The starting design was an antibody Fv that lay across strands and loops of a minor capsid protein from Enterococcus, touching it with both variable domains.

Target sequence: MLIQKPPKETLIEEFDYREFLGEGDYNKPRYGESIKVKSVRIDRTPKYTFGSQGKQILFNATVFCYVGLTTPLPEFKEQDMLIFDGREHTVVSAAVFKEPYVDQIYSYEIGVI

Starting design: VH: EVQLQQSGPVLVKPGASVKISCKASGYTFTGSIMHWVRQSNGKSLEWIGRIYFNNGVTSYKHNFKDKASLTVDKSSSTAYMELHSLTSEDSAVYYCARRPLRYWGQGTTLTVSS VL: QAVVTQESALTTSPGETVTLTCRSSTGAVTTNYFPNWVQEKPDHLFTGLIAGTSSRNPGVPARFSGSLIGDKAALTITGAQTEDEAIYFCALSYNLLWVFGGGTKLTVL

Predicted starting complex, target first:
């Protein structure tokens, strides 16, 4: 039993993706080739957390990707780079969600800064 | 440079369970994912499943869902695969891999002998 | 159920260009399948070469390139060398579930 995904018409955005490949000389990050990831939703509402030093940015944006709709679909991880709105965004959270009754990945919810 | 060091070869009898380890060295921290693959003698590669280091979420190829159990120990950067109810058909070389297939461990030979 | 198909064997010579292909039983291979190419050398030495159609791993020689040709993924070795004699596996992702091809034995004479 598979749960319904959002209508494709609501997934109108895209970003360029580069996989973080590790650090090179002088701790400079290395990235893979850029690929264009299509059929996503980008929520540009900042999210905050509250700690001992007050209000702090948790994510500048949240990106939603859905298996079977988002193409291509890389296996997102922390330190990967997403490029949209003319700037680089670093993945700080890549939450993976599974189907409830089938051992399949349903979606990613990606927090970036 | 990422390096994946697996535990040594294992010889067991049918019906046993084994646990194979894969230790990652280099800076590979939260958000990392470990994949597991096997190669049976004279056969192609079979993807078994993956596990996320940060929260232990797993997904498996359907035919391995009851055969394999994946776990991680974040503090030691070590992934584990436990294989259950072994038969001679489970004799193979088992690999851990990352990104998802860019970097491979050296393999762990499992022999199930009656 | 998806089957990934590769040539069983190919022969080339040093300096020649050779192309290995990777076909899906479900239809044309696109970037959606995130094609990966992996090299196996003697004593079970596996090295990832190409990920996501064309992204070469750090340290992989520039003579290795990945692409899509027609309805297949392709690995091209431009100027093959004797150390390139190996088995080459293609892997395709079907909604994040990976399936390997049977591998292509490349002989360099």
């Amino acid at each position: 039993m598979l749960i319904q995904k959002p209508p494709k018409e609501t997934l109108i955005e895209e970003f360029d993706y580069r996989e973080f490949l590790g650090e090179g000389d002088y701790n400079k990050p290395r990235y893979g080739e850029s690929i264009k990831v299509k059929s996503v939703r980008i929520d540009r509402t900042p999210k905050y957390t509250f700690g001992s030093q007050g209000k702090q940015i948790l994510f500048n944006a949240t990106v939603f990707c859905y298996v079977g709709l988002t193409t291509p679909l890389p296996e997102f991880k922390e330190q990967d780079m997403l490029i949209f709105d003319g700037r680089e965004h670093t993945v700080v959270s890549a939450a993976v969600f599974k189907e409830p009754y089938v051992d399949q990945i349903y979606s990613y919810e990606i927090g970036v800064i | 440079e990422v390096q994946l060091q697996q535990s040594g070869p294992v010889l067991v009898k049918p019906g046993a369970s084994v646990k194979i380890s894969c230790k990652a060295s280099g800076y590979t921290f939260t958000g990392s994912i470990m994949h597991w693959v096997r190669q049976s003698n004279g056969k192609s590669l079979e993807w078994i499943g993956r596990i996320y280091f940060n929260n232990g979420v797993t997904s498996y190829k359907h035919n391995f869902k009851d055969k394999a159990s994946l776990t991680v120990d974040k503090s030691s950067s070590t992934a584990y695969m436990e294989l259950h109810s072994l038969t001679s058909e489970d004799s193979a070389v088992y690999y851990c891999a990352r990104r998802p297939l860019r970097y491979w461990g050296q393999g762990t030979t499992l022999t199930v002998s009656s | 159920q998806a089957v990934v198909t590769q040539e069983s064997a190919l022969t080339t010579s040093p300096g020649e260009t050779v192309t290995l292909t990777c076909r899906s039983s479900t239809g044309a291979v696109t970037t959606n399948y995130f094609p990966n190419w992996v090299q196996e050398k003697p004593d079970h030495l596996f090295t990832g070469l190409i990920a996501g159609t064309s992204s070469r791993n750090p340290g992989v020689p520039a003579r290795f390139s990945g692409s899509l040709i027609g309805d297949k993924a392709a690995l091209t070795i431009t100027g093959a060398q004797t150390e390139d004699e190996a088995i080459y596996f293609c892997a395709l992702s079907y909604n994040l579930l990976w399936v390997f091809g049977g591998g292509t034995k490349l002989t360099v004479l």

Numbering is sequential along each chain; binder residues are marked VH or VL, and unmarked residues belong to the target. VH Ile33, VH His35 and VH Arg50 surrounded Glu75, supplying packing, a hydrogen bond and a salt bridge, respectively. VH Arg99 lay against Glu19 and Lys77, and VH Arg102 paired with Glu19. VL Leu96 rested on a hydrophobic patch formed by Leu73, Ile105 and Tyr108. All structures, and every verdict on how a change affected binding, came from computation rather than measurement.

The first variant, VL T31E + S55A, was predicted to be harmless but no improvement. VL Glu31 leaned more firmly on Pro72 than the threonine had, while VL Ala55 gave up a faint contact with Gly32. Neither formed a new polar bond, and the starting design remained the current lead.

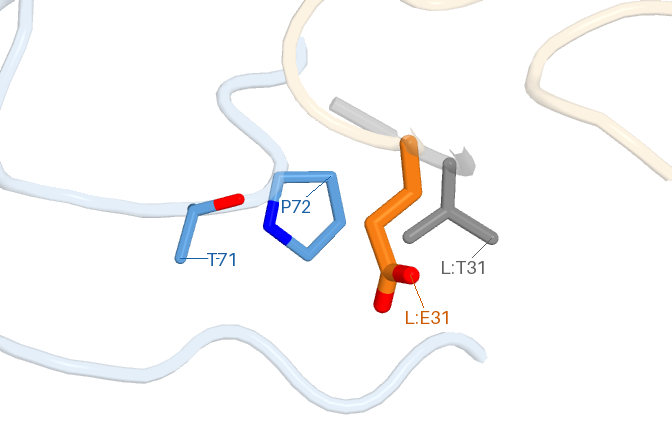
VL T31E beside Thr71 and Pro72, with the old side chain gray, the new one orange and target residues blue. These views use one predicted model apiece and draw its polar contacts as dashes; the text goes by what most predictions agree on, which may be fewer bonds.

VL F34L + Y94F was expected to help, and both changes were kept. VL Phe34 had rested on Pro74, whereas the smaller leucine met Pro72; VL residue 94 had no lasting target contact in either form. Leucine may have suited this proline-rich loop better, although the changes were not separated and contacts with Asp103 and Val67 were lost elsewhere.

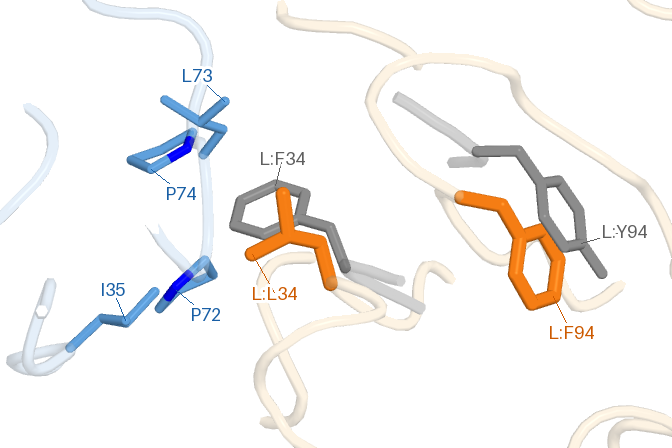
VL F34L + Y94F, shown with Ile35, Pro72, Leu73 and Pro74.

Added to that design, VH G31D + S32Y was predicted to strengthen binding and was carried forward. The contacts did not explain why: VH Asp31 brought a negative charge near Glu78, VH Tyr32 found no steady partner, and VL Ser54 lost its hydrogen bond to Glu33.

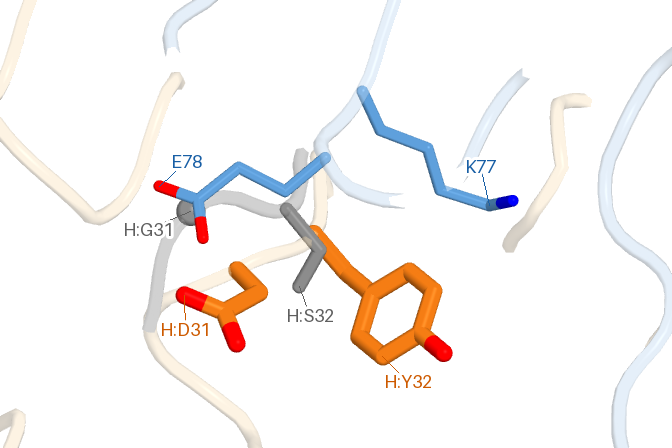
VH G31D + S32Y, shown with Lys77 and Glu78.

VH I33N + VL L96K was predicted to be very harmful, and the variant could not be placed reliably on the target. The original side chains had made nonpolar contacts with Glu75 and the Leu73 patch, respectively. Burying lysine in that patch would plausibly be costly, though the asparagine may have shared the blame.

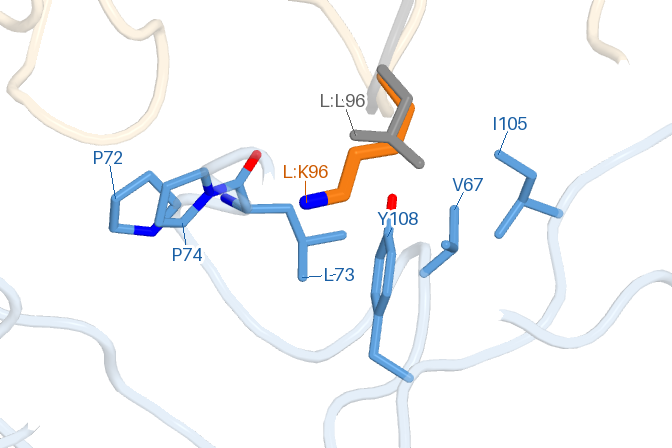
VL L96K laid onto the earlier pose, near Leu73, Ile105 and Tyr108.

For VH Y32R + R99K + P100A + VL P58A, the prediction was much weaker binding, with no dependable pose. In the current lead, VH Arg99 had linked Glu19 to the Glu75 backbone, and VL Pro58 had covered Leu21 and Arg30. Lysine retains arginine's charge but lacks its broad array of hydrogen-bond donors, one possible cause among several.

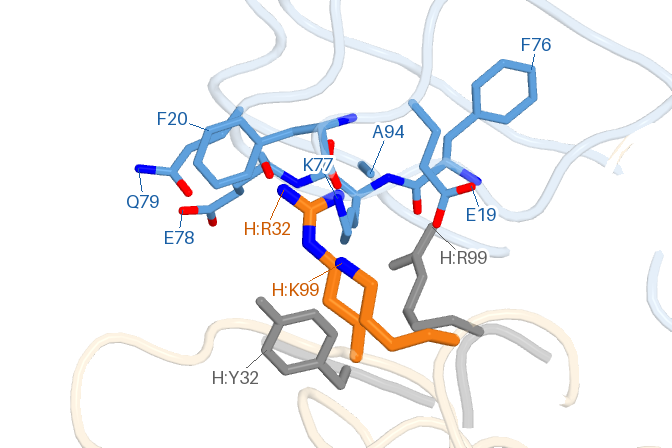
VH R99K + Y32R laid onto the earlier pose, near Glu19, Lys77 and Glu78.

VH N54A + S59M + VL L34I + S55I was expected to hurt badly and gave no trustworthy structure. VH Ser59 had sat against Ile105, and VL Ser55 had hydrogen-bonded to the Glu33 backbone. Larger, nonpolar replacements may have crowded these close approaches.

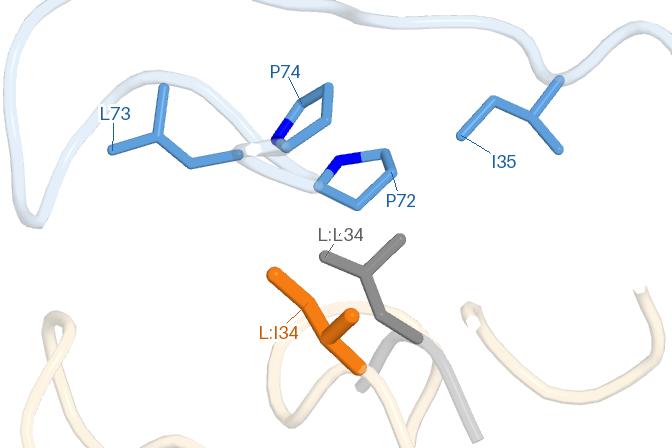
VL L34I beside Ile35, Pro72, Leu73 and Pro74.

With VH I33R + R99K + VL S55Y + L96M, binding was predicted to weaken sharply. All four original residues had touched the target, at sites including Glu75, Glu19, Glu33 and Leu73. The new pose was too uncertain to show which change mattered.

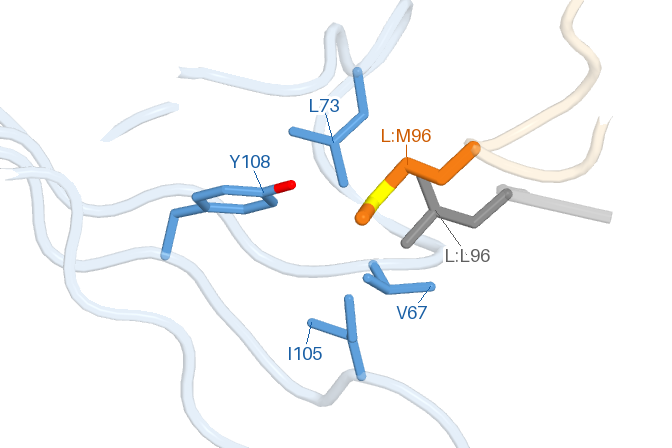
VL L96M among Val67, Leu73, Ile105 and Tyr108.

VH I33T + T58A was predicted to be neutral and was not adopted. VH Thr33 preserved the packing against Glu75 and added a hydrogen bond, but the backbone bond from VH residue 58 to Lys98 disappeared, as did the salt bridge from VH Arg99 to Glu19. Gains and losses may have cancelled.

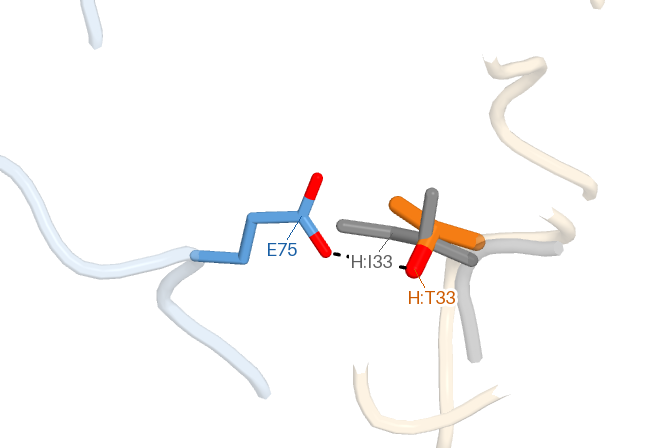
VH I33T beside Glu75.

VH D31R + V57F + R99Y + VL N32D was expected to hurt greatly. The Fv shifted on the target, leaving VH Phe57 without the valine's contacts with Val96 and Lys98. VH Tyr99 merely brushed Glu78, and its uncharged ring reproduced none of the arginine's polar bonds.

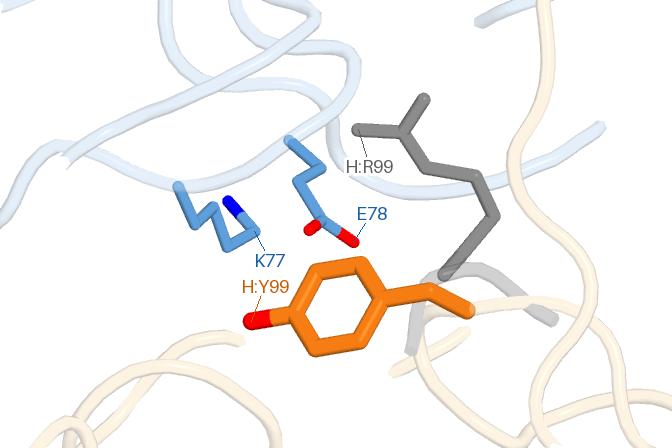
VH R99Y near Lys77 and Glu78, with the old binder laid onto the new pose.

The pair VH R50N + S59D was predicted to weaken binding severely. The pose moved, and both the salt bridge to Glu75 and the serine's contact with Ile105 vanished. Removing a positive charge while adding a negative one probably suited this acidic part of the target poorly.

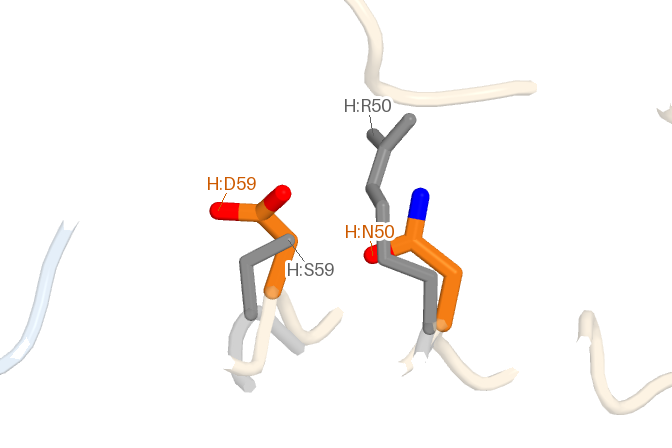
VH R50N + S59D, with the old binder laid onto the new pose and no target residue close enough to draw.

VH Y32S + VL L34F, which restored two starting residues, was predicted to be harmful. The phenylalanine spread across Ile35, Pro72, Leu73 and Pro74, where leucine had met only Pro72, but neighboring VL Thr31 and VL Asn32 lost their packing. The ring may have gained contact at its neighbors' expense, though removing the tyrosine could also have mattered.

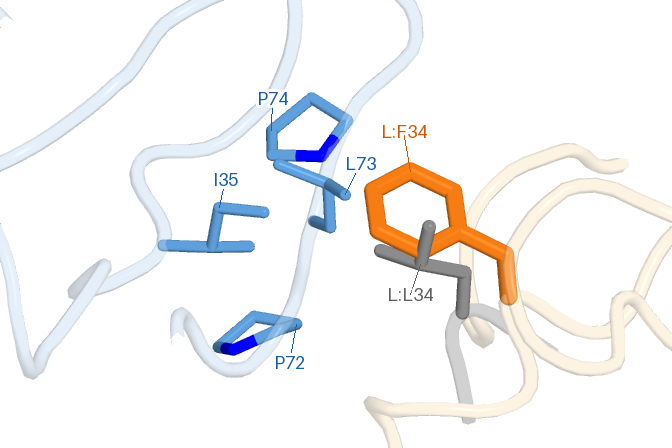
VL L34F beside Ile35, Pro72, Leu73 and Pro74.

VH D31L + N55D + VL G52R + N95T was expected to hurt considerably. VL Arg52 formed a salt bridge with Glu19 where glycine had only grazed Ile35, and VH Leu31 replaced a like-charge approach to Glu78 with packing. Against these apparent gains, VH Arg102 left Leu21 and VL Thr31 left Ile35, losses that hardly explained so large a decline.

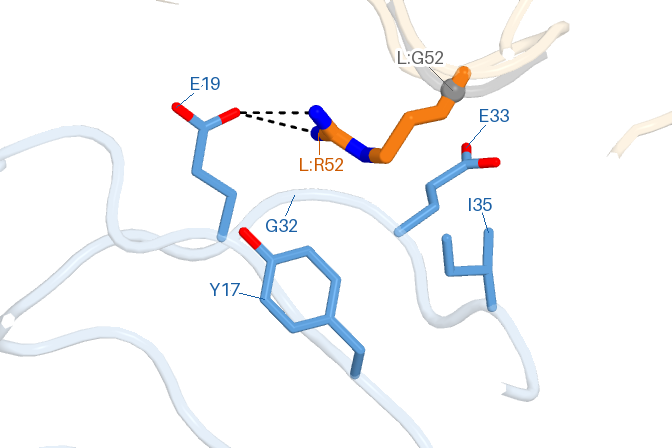
VL G52R near Tyr17, Glu19, Glu33 and Ile35.

For VH N54W + S59H, the predicted harm was large. The tryptophan reached Lys77 and the Ala94 backbone from a previously unengaged position, and the histidine kept contact with Ile105, but VH Val57 came away from Val96. Added bulk may have disturbed the fit, although the contacts offered no clear cause.

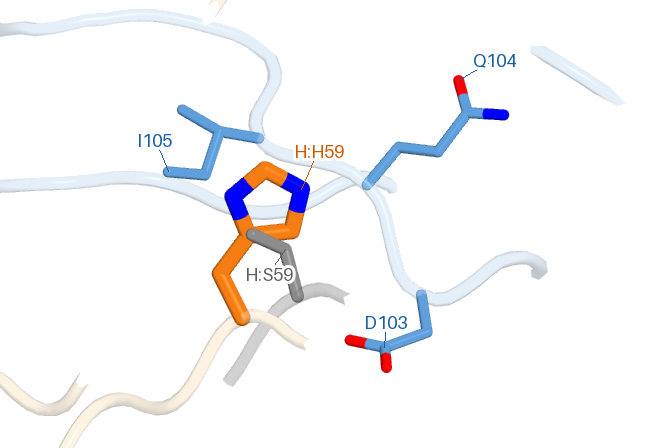
VH S59H beside Asp103, Gln104 and Ile105.

VL S55K + R56I was predicted to weaken binding markedly. VL Lys55 stayed against Gly32 and Glu33, and its neighbors gained hydrogen bonds to Glu33, while VL Ile56 lost a glancing contact with Leu21. Farther away, VH Arg99 lost its salt bridge to Glu19 and VL Asn32 left Thr71, suggesting that local gains had a wider cost.

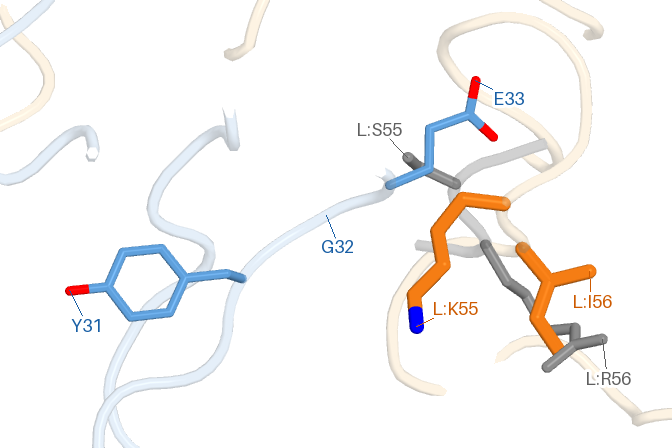
VL S55K + R56I, shown with the target's Tyr31, Gly32 and Glu33.

VH T58R + R99N + R102H + VL T31W was predicted to be highly harmful, and no credible pose emerged. The variant removed both arginines that had paired with Glu19, a likely liability, while also enlarging residues beside Lys98 and Ile35.

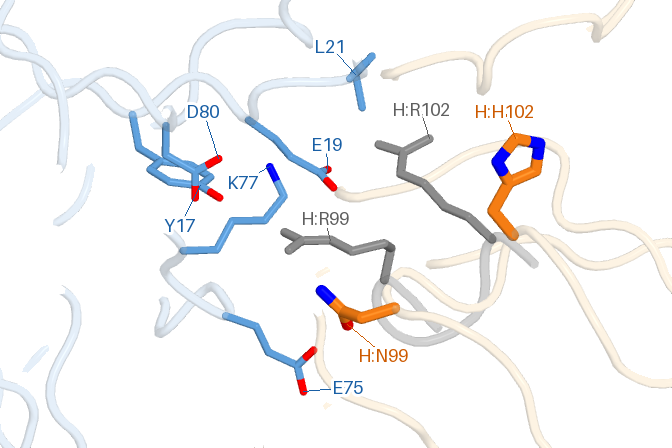
VH R99N + R102H laid onto the earlier pose, near Glu19, Leu21, Glu75 and Lys77.

VH I33T + V57I + VL N32D + L97I was predicted to be helpful and became the current lead. VH Thr33 again hydrogen-bonded to Glu75, VH Ile57 kept the contacts with Val96 and Lys98, and VL Asp32 stayed on Thr71; VL Ile97 made no steady contact. The backbone bond to Lys98 and the VH Arg99 salt bridge to Glu19 were lost. Because the threonine had earlier appeared in a neutral pair, its companions may have contributed, perhaps through isoleucine's larger nonpolar surface.

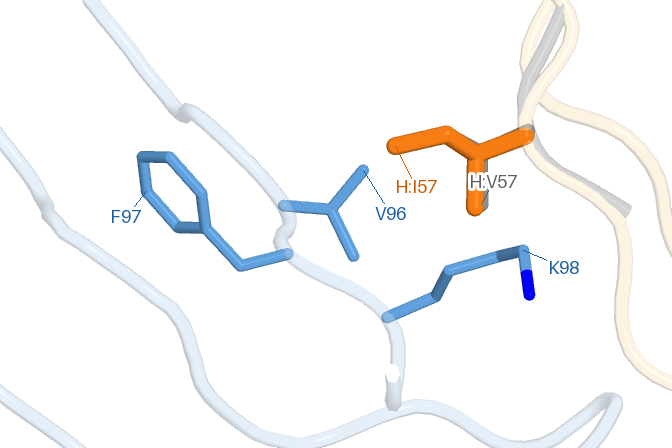
VH V57I beside Val96, Phe97 and Lys98.

On that background, VH F53P + T58A + P100G + VL N57T was expected to help and was retained. None of these positions did more than graze the target, before or after. Elsewhere, VH Arg50 gained packing against Glu75, VH Tyr52 settled onto Tyr108, and VH Arg99 hydrogen-bonded to Tyr17. The benefit was probably indirect, as proline and glycine alter the shapes a loop can adopt.

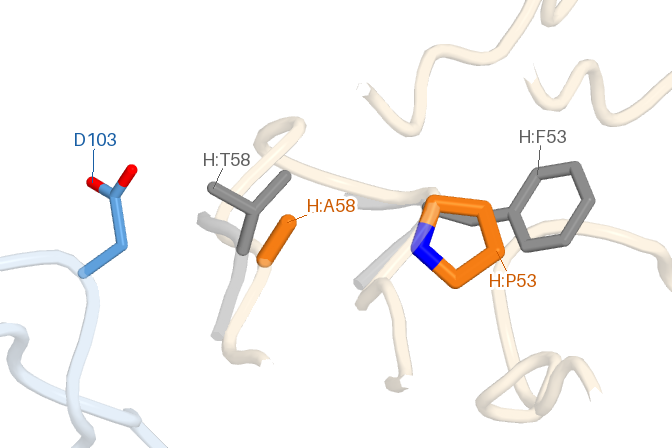
VH T58A + F53P, shown with Asp103.

This variant was the best overall, with a confidently modelled interface and much stronger predicted binding than the start. It carried VH G31D + S32Y + I33T + F53P + V57I + T58A + P100G and VL N32D + F34L + N57T + Y94F + L97I. In its model, VH Tyr32 rested on Lys77, VH Arg99 formed salt bridges with Glu19 and Asp80, and VL Asp32 paired with Lys38.

Final design: VH: EVQLQQSGPVLVKPGASVKISCKASGYTFTDYTMHWVRQSNGKSLEWIGRIYPNNGIASYKHNFKDKASLTVDKSSSTAYMELHSLTSEDSAVYYCARRGLRYWGQGTTLTVSS VL: QAVVTQESALTTSPGETVTLTCRSSTGAVTTDYLPNWVQEKPDHLFTGLIAGTSSRTPGVPARFSGSLIGDKAALTITGAQTEDEAIYFCALSFNLIWVFGGGTKLTVL

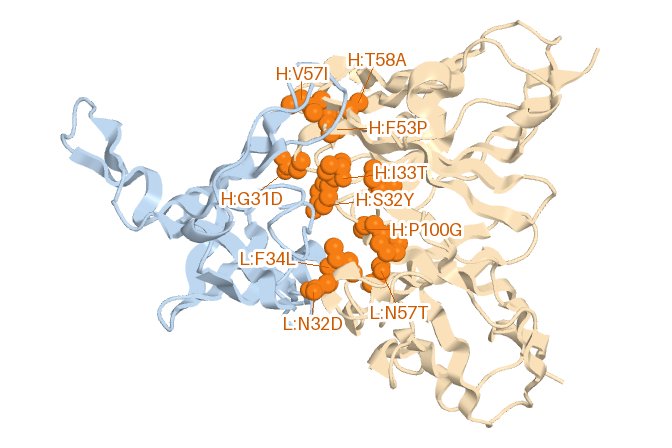
The final complex, with the target pale blue, the binder pale orange and side chains that differ from the start as orange spheres.

Taken together, the predictions favored a binder that met the target's acidic residues with arginines and hydrogen-bond donors: VH Arg99 and VH Arg102 at Glu19, and VH Arg50, VH His35 and VH Thr33 around Glu75. Nonpolar packing came from VL Leu96, VH Tyr52 and VH Ile57 over Leu73, Val96, Ile105 and Tyr108, with VL Leu34 at Pro72 and VL Pro58 at Leu21. Small side chains were preferred at VH 59 and VL 55. Since every variant combined changes, these individual preferences remained inferences. The predictions argued against replacing the interface arginines, putting charge into the hydrophobic patch, enlarging those two serines, or gaining a local contact at the expense of established ones.